Designing a nanobody against the UPF0728 protein v1g117062

How does a binder grip a surface where charged, polar and oily side chains lie next to one another? Covering an oily patch releases water favorably, but burying a charge or hydroxyl is costly unless it finds a partner. That is the problem posed by our target, the UPF0728 protein v1g117062 from Anthozoa.

The target sequence: MVKHKVTVMFGPYVSCGILQYKTARLEGLQELLLSDGHSVEFEKTEDRDDVELVVHGEIVFRCKIQDLQYGGDGKLDPTCHRALEAVQKAY

The starting binder, a nanobody (VHH): QVQLQESGGGLVQPGGSLRLSCAASGSIFSKYDLGWYRQAPGKQRELVAAISTLGFPDYADSVKGRFTISRDNAKNTVYLQMNSLKPEDTAVYYCTADDERYDEEYWGQGTQVTVSS

Structure prediction before any mutation:
Amino acid sequence: MVKHKVTVMFGPYVSCGILQYKTARLEGLQELLLSDGHSVEFEKTEDRDDVELVVHGEIVFRCKIQDLQYGGDGKLDPTCHRALEAVQKAY
Amino acid sequence: QVQLQESGGGLVQPGGSLRLSCAASGSIFSKYDLGWYRQAPGKQRELVAAISTLGFPDYADSVKGRFTISRDNAKNTVYLQMNSLKPEDTAVYYCTADDERYDEEYWGQGTQVTVSS
Repeated sequence: MVKHKVTVMFGPYVSCGILQYKTARLEGLQELLLSDGHSVEFEKTEDRDDVELVVHGEIVFRCKIQDLQYGGDGKLDPTCHRALEAVQKAY
Repeated sequence: QVQLQESGGGLVQPGGSLRLSCAASGSIFSKYDLGWYRQAPGKQRELVAAISTLGFPDYADSVKGRFTISRDNAKNTVYLQMNSLKPEDTAVYYCTADDERYDEEYWGQGTQVTVSS
């Protein structure tokens, strides 16, 4: 199985009334990708609410950060599984 | 319950450096987003720096390149290294810890930083 370097690009979102760069909703995604043997890097963007996964310079998956559940290992998060499938299909 | 205690504040000349520390008791620090806020007399409290549960820092524009936030989860401690200090950095600095999942937010008592010649 091909192991990728996955760059997770994420924008700020409103939390408790403040636009901030928080990562609690990214923890499950990170854990699921790591458990499948990929490496994960994070990069901030200015695109509010956006999450994009980049493999070999190409966006392979997009979602809103609100689609991701807080914390955990991502195994029960359907959005994390869709992201993993997209990464697995990347070249 | 999390209790936060700041230390390291004081009087420093312009261009000088200080390192603020904030120790937590009563809980595991790793589950919290951590931050430093400051409030000068007569002004609104403002975010200075934050560091996420995954270790990603974020800074107010006014302190970028001069301040560095870091966390040591093993010691339940968050730090703010403040370099190239300016008079406008004079404020009470507050340590914060928050857990967005459970709407938990904790604040320290504050430590005074005064930058004056």

Nothing here is measured; every structure and outcome is a computed prediction. Residues are numbered sequentially along each chain, without an antibody scheme. Each trial modifies the current lead, initially the starting binder, and is judged against it.

1. The binder's Asp33, in CDR1, forms a salt bridge with target Lys22, while its Phe56, in CDR2, rests against target Phe42. Does D33I/F56K undermine what the current lead does well? Yes, predicted binding weakens, and no reliable bound arrangement emerges. Removing a charge pair and placing a charge beside an aromatic ring could each hurt, but the trial cannot separate them.

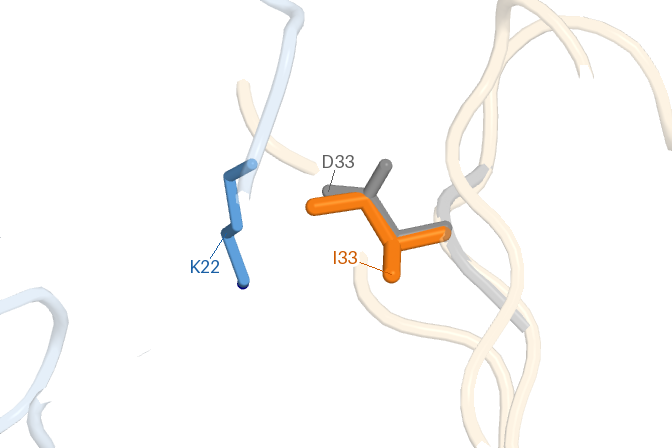
D33I near target Lys22, with the variant laid onto the earlier design's pose; in close-ups, old side chains are gray, new ones orange and target residues blue. These views use one predicted model apiece and draw its polar contacts as dashes; some don't hold up in repeat predictions, and the text doesn't count them.

2. In the binder's CDR2, Ala50 makes no lasting contact and Phe56 meets target Phe42. Is A50H/F56I a good idea or a bad one? A good idea: predicted affinity rises sharply, and this becomes the current lead. Ile56 reaches target Phe10, Thr23, Phe42 and Lys44, while His50 grazes target Gln20, Tyr21 and Lys22. A branched side chain may fit this patch better than a flat ring, though either change could drive the gain.

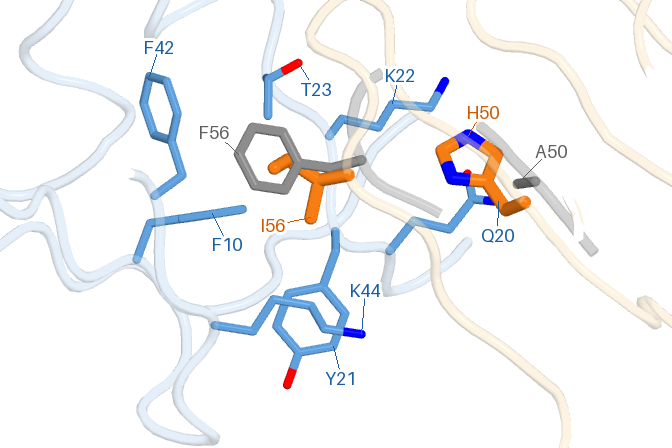
F56I and A50H with target Phe10, Gln20, Tyr21, Lys22, Thr23, Phe42 and Lys44.

3. The binder's Leu54 nestles among target Thr23, Leu26, Glu27, Gln30 and Phe42, and its Asp58 touches target Tyr21 and pairs with Lys44. How does L54W/D58P alter the interaction? The predicted interaction is greatly diminished. The binder shifts, taking Trp54 to target Gly71, Gly72 and Asp73, while Pro58 only brushes target Thr23. Tryptophan may be too large for the leucine's niche, and proline cannot form a salt bridge.

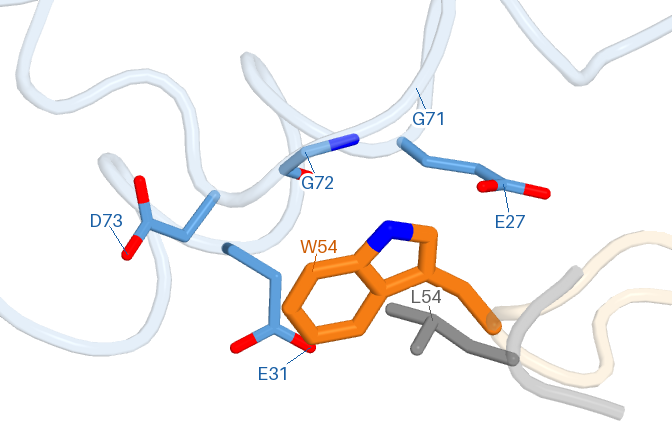
L54W with target Glu27, Glu31, Gly71, Gly72 and Asp73, the old binder laid onto the new pose.

4. The binder's Ser52 hydrogen-bonds to target Thr23, and its Arg101, in CDR3, leans on target Tyr70. Does S52G/R101N raise, lower or preserve binding? It lowers predicted binding substantially. Asn101 still meets target Tyr70, but Gly52 hardly reaches target Thr23, and binder Asp33 loses its salt bridge. Glycine may leave a gap or loosen CDR2, although Asn101 could share the blame.

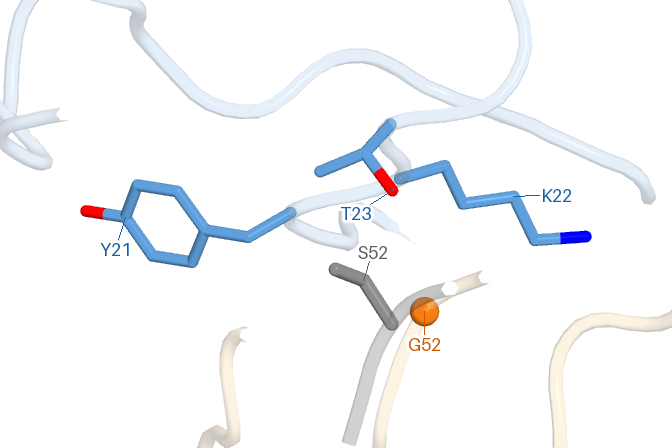
S52G with target Tyr21, Lys22 and Thr23.

5. The binder's Pro57 hydrogen-bonds through its backbone to target Lys44. Is P57R expected to increase affinity? No, a decrease is expected. Arg57 keeps that bond, while binder Asp33 loses close contact with target Lys22. The contacts explain little, but this position may help shape the loop.

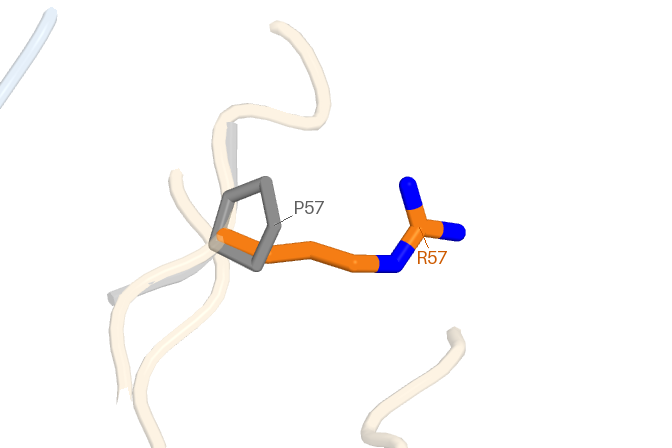
P57R, with no target residue close enough to be drawn.

6. Return to the binder's Ser52 and its hydrogen bond to target Thr23. Does S52A undermine the current lead? No, it keeps pace in predicted binding, and the lead stays unchanged. Ala52 fits against target Lys22 and Thr23, and the backbone of binder Thr53 gains a hydrogen bond to that threonine. The serine's hydroxyl therefore seems dispensable.

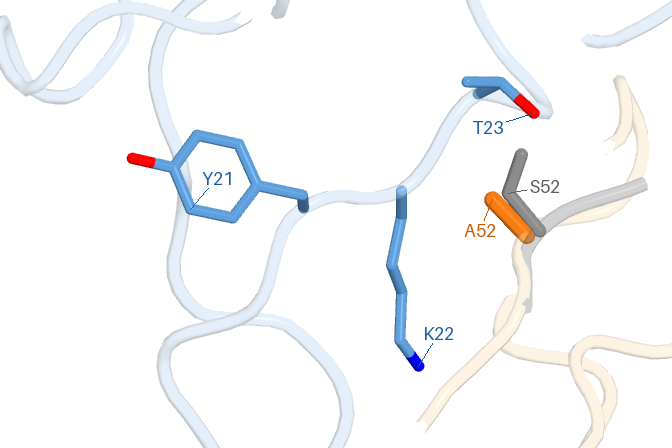
S52A with target Tyr21, Lys22 and Thr23.

7. The binder's Thr53 hydrogen-bonds to target Thr23 and Glu27, and its Ile56 covers the patch around target Phe10 and Phe42. Is T53S/I56F a good idea or a bad one? A bad idea: predicted binding falls steeply, and the binder finds no dependable placement. Restoring phenylalanine may undo a better fit, but the serine arrives with it.

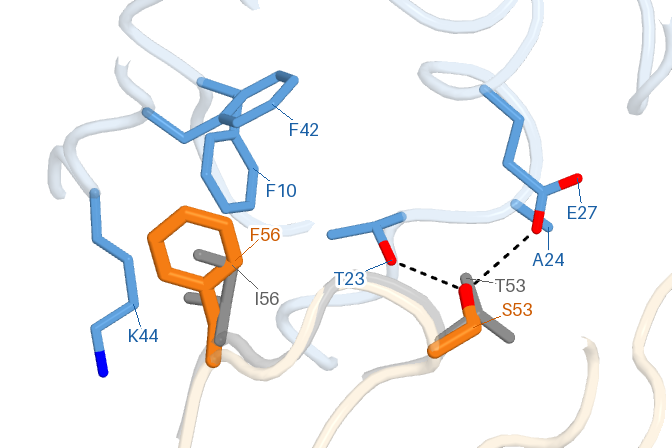
I56F and T53S with target Phe10, Thr23, Ala24, Glu27, Phe42 and Lys44.

8. Now take the binder's Thr53 alone, with its bonds to target Thr23 and Glu27. How does T53S alter the interaction? The predicted interaction is diminished. Ser53 keeps both bonds, and binder Lys31 even gains a salt bridge to target Glu27, so threonine's methyl group may matter by steadying the loop. The drop is smaller than in trial 7, suggesting that Phe56 does harm of its own there.

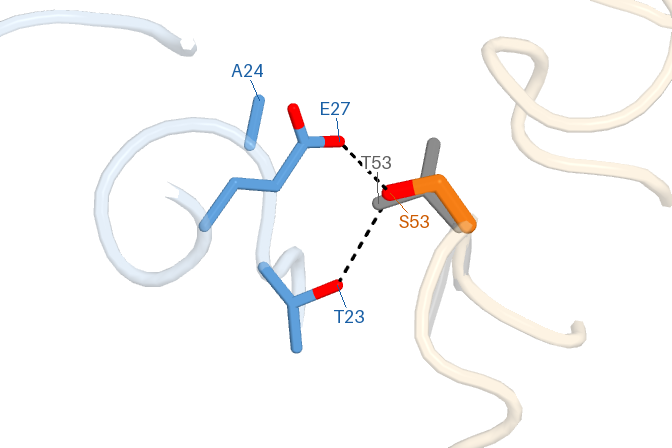
T53S with target Thr23, Ala24 and Glu27.

9. The binder's His50 skims target Gln20, Tyr21 and Lys22, and its Leu54 sits by target Leu26 and Phe42. Does H50F/L54Q raise, lower or preserve binding? It lowers predicted binding. Phe50 presses more firmly on the histidine's neighbors. Gln54 hydrogen-bonds to target Gln30 but leaves Leu26, and binder Thr53 loses its bond to target Glu27. The new contacts may not repay the loss of oily burial.

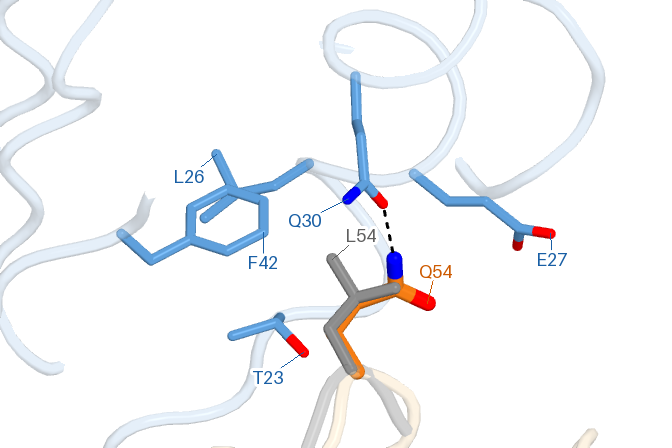
L54Q with target Thr23, Leu26, Glu27, Gln30 and Phe42.

10. Consider again the binder's Pro57, whose backbone bonds to target Lys44. Is P57W expected to increase affinity? No, a large decrease is expected. That bond survives, but binder Thr53 and Leu54 lose hydrogen bonds to target Thr23. A bulky ring here plausibly disturbs how the rest of CDR2 sits.

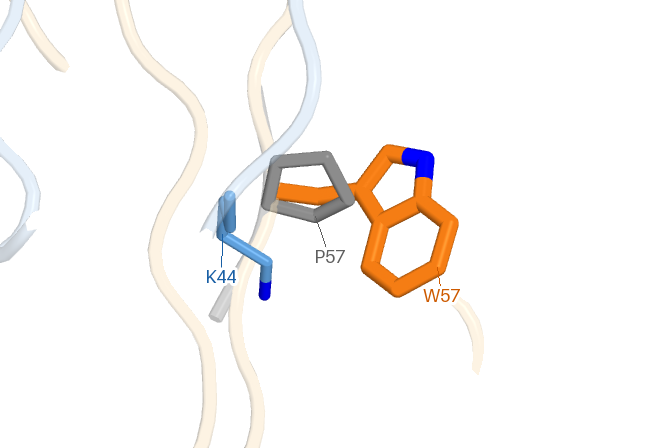
P57W with target Lys44.

11. The binder's Asp33 pairs with target Lys22, and its Leu54 lies between the target's helix and Phe42. Does D33N/L54S undermine the current lead? Yes, predicted binding declines. The binder repositions, with Asn33 bonding to target Tyr70 and Ser54 to target Glu27, while binder Ser52 and Thr53 lose their bonds to target Thr23. Giving up a charge and an oily anchor together may leave too little to hold the original placement.

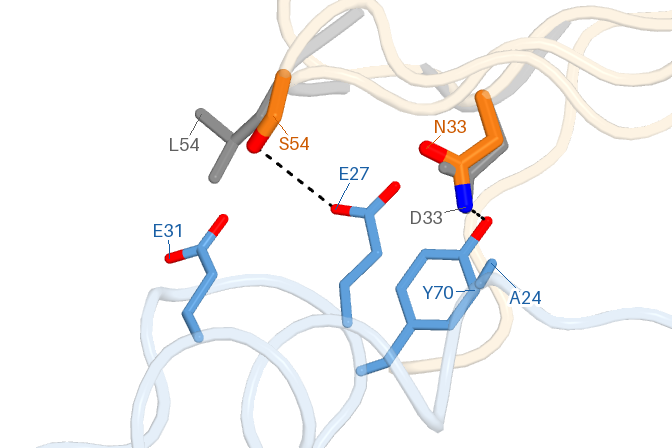
L54S and D33N with target Ala24, Glu27, Glu31 and Tyr70, the old binder laid onto the new pose.

12. In the binder's CDR3, Glu100 hydrogen-bonds to target Tyr13 and Tyr70, and Arg101 also touches that Tyr70. Is E100F/R101F a good idea or a bad one? A bad idea: predicted affinity drops sharply, leaving no trustworthy bound structure. The target's tyrosines may need partners for their hydroxyls more than extra rings, though neither change is isolated.

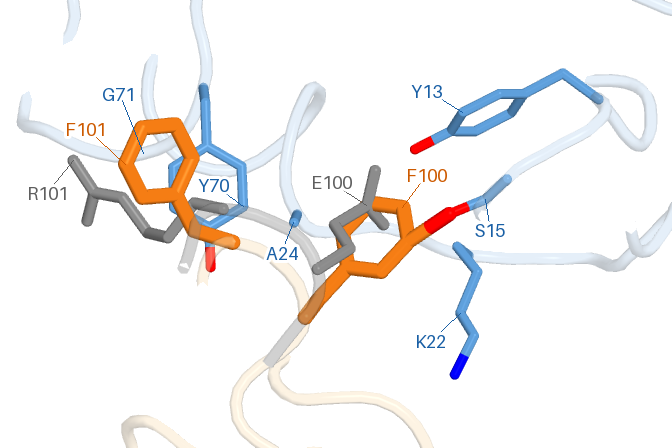
E100F and R101F with target Tyr13, Ser15, Lys22, Ala24, Tyr70 and Gly71.

13. The binder's Tyr32, in CDR1, has no persistent target contact, while its Ser52 bonds to target Thr23. How does Y32L/S52A alter the interaction? The predicted interaction is enhanced, and both changes enter the current lead. Ala52 meets target Lys22 and Thr23, and binder Lys31 gains a salt bridge to target Glu27. Since S52A alone is neutral, Y32L probably contributes, alone or in combination. Leu32 makes no steady contact either, so it may act through loop shape.

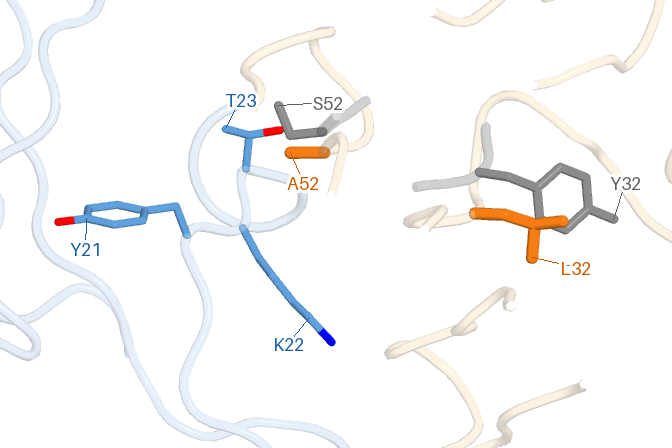
S52A and Y32L with target Tyr21, Lys22 and Thr23.

14. The binder's Asp98, in CDR3, touches target Cys16 and forms a salt bridge with target Lys22. Does D98L raise, lower or preserve binding? It raises predicted binding, and Leu98 joins the current lead. The leucine lies against target Cys16 and Ile18. Binder Glu105 also reaches that isoleucine, and binder Asp58 gains a hydrogen bond to target Gln20. Covering this oily patch appears to be worth more than the salt bridge.

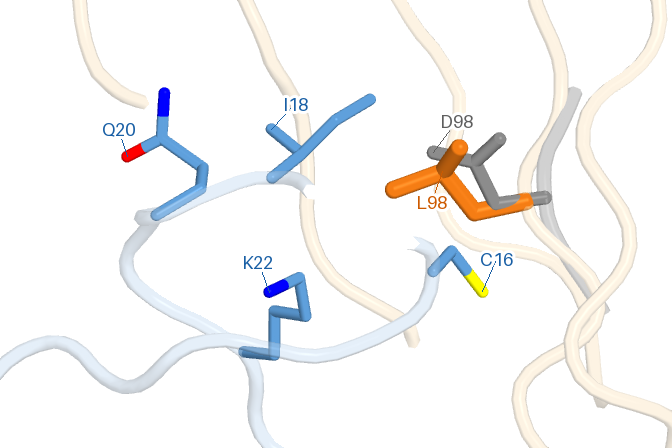
D98L with target Cys16, Ile18, Gln20 and Lys22.

15. The binder's Pro57 bonds through its backbone to target Lys44, and its Asp99 just grazes target Cys16. Is P57V/D99N expected to increase affinity? No, little change is expected, and the current lead stands. Both new residues keep those contacts, although binder His50 and Asp103 lose hydrogen bonds to the target's backbone. Position 57 may tolerate a compact, nonpolar substitute, unless the two changes offset each other.

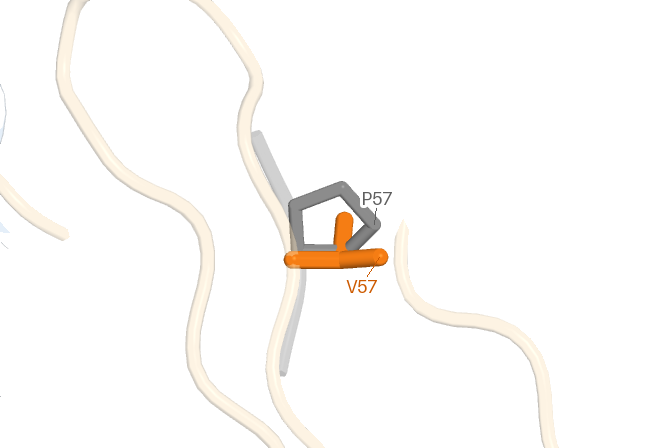
P57V, with no target residue close enough to be drawn.

16. The binder's Glu100 now hydrogen-bonds to target Tyr13 and Ser15 and touches target Lys22 and Tyr70. Does E100L undermine the current lead? Yes, predicted binding suffers badly. Leu100 retains contact with target Lys22 and Tyr70 but loses Tyr13 and Ser15. Unlike position 98, this spot faces hydroxyl groups, so it probably needs the hydrogen-bond acceptors that a carboxylate supplies.

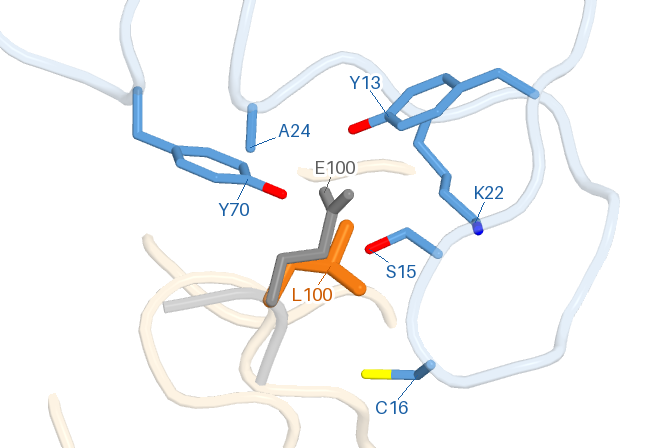
E100L with target Tyr13, Ser15, Cys16, Lys22, Ala24 and Tyr70.

17. The binder's Leu54 contacts target Thr23, Leu26, Glu27 and Phe42, and its Pro57 backbone bonds to target Lys44. Is L54Y/P57D a good idea or a bad one? A bad idea: predicted binding drops. Asp57 keeps the backbone bond. Tyr54 bonds to target Gln30 but loses Leu26 and the backbone bond to Thr23. The ring may fit poorly, though the aspartate could also unsettle the loop.

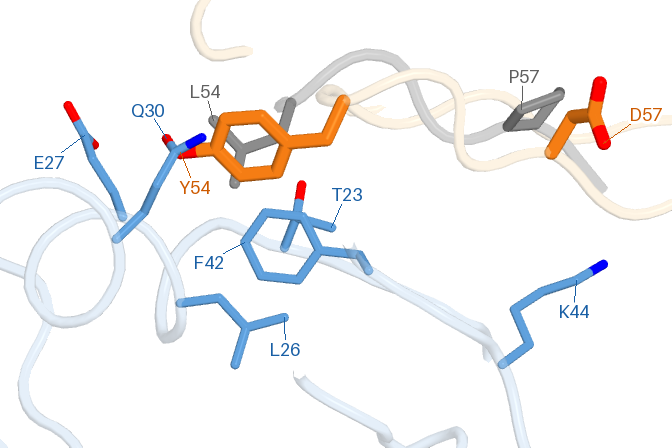
L54Y and P57D with target Thr23, Leu26, Glu27, Gln30, Phe42 and Lys44.

18. The binder's Glu100 bonds to target Tyr13 and Ser15, and its Glu105 rests against target Ile18. How does E100V/E105Y alter the interaction? The predicted interaction is greatly diminished. Tyr105 spans target Cys16 and Ile18, but Val100 touches only target Ala24. Given trial 16, the missing carboxylate at position 100 is the likelier cause, and the tyrosine's own effect remains unknown.

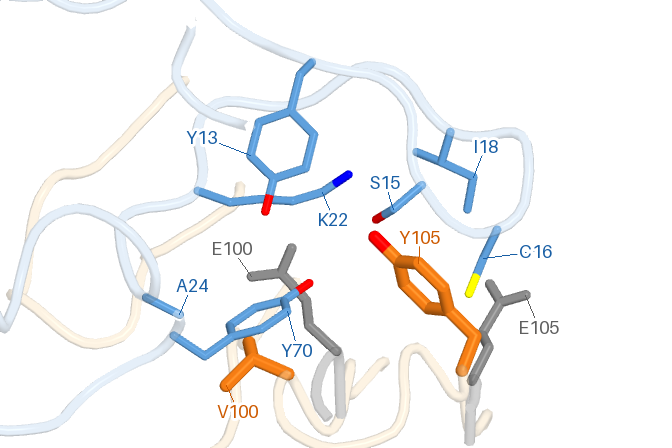
E100V and E105Y with target Tyr13, Ser15, Cys16, Ile18, Lys22, Ala24 and Tyr70.

The best design overall comes from trial 14 and carries Y32L/A50H/S52A/F56I/D98L. Its interface is modelled with confidence, and it is predicted to bind far better than the starting nanobody.

Its sequence: QVQLQESGGGLVQPGGSLRLSCAASGSIFSKLDLGWYRQAPGKQRELVAHIATLGIPDYADSVKGRFTISRDNAKNTVYLQMNSLKPEDTAVYYCTALDERYDEEYWGQGTQVTVSS

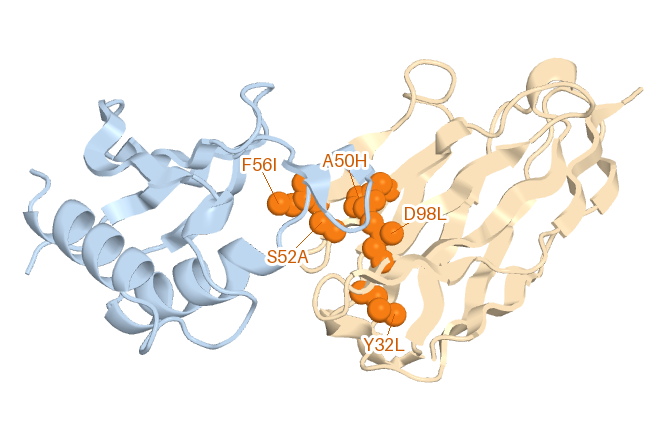
The whole final complex, with the target pale blue, the binder pale orange and side chains that differ from the start as orange spheres.

So what does this target want? In the binder's CDR2, the predictions favor medium-sized aliphatic side chains over the oily surface: Leu54 against target Leu26 and Phe42, and Ile56 against target Phe10 and Phe42. They favor threonine at binder position 53, bonding to target Thr23 and Glu27, with small alanine or serine at 52 and a compact residue such as proline at 57. Binder His50 and Asp58 complete this face at target Gln20, Tyr21 and Lys44, though neither is tested alone.

In CDR3, the predictions favor leucine at binder position 98, over target Cys16 and Ile18, and glutamate at 100, facing the hydroxyls of target Tyr13 and Ser15. In CDR1, they lean toward leucine at binder position 32 and keeping Asp33 beside target Lys22.

On the binder, the predictions argue against nonpolar replacements for Glu100, arginine or tryptophan at 57, and serine at 53. Aromatic or polar replacements for Leu54 and Ile56, and glycine at 52, also look unfavorable, although that evidence comes only from paired changes.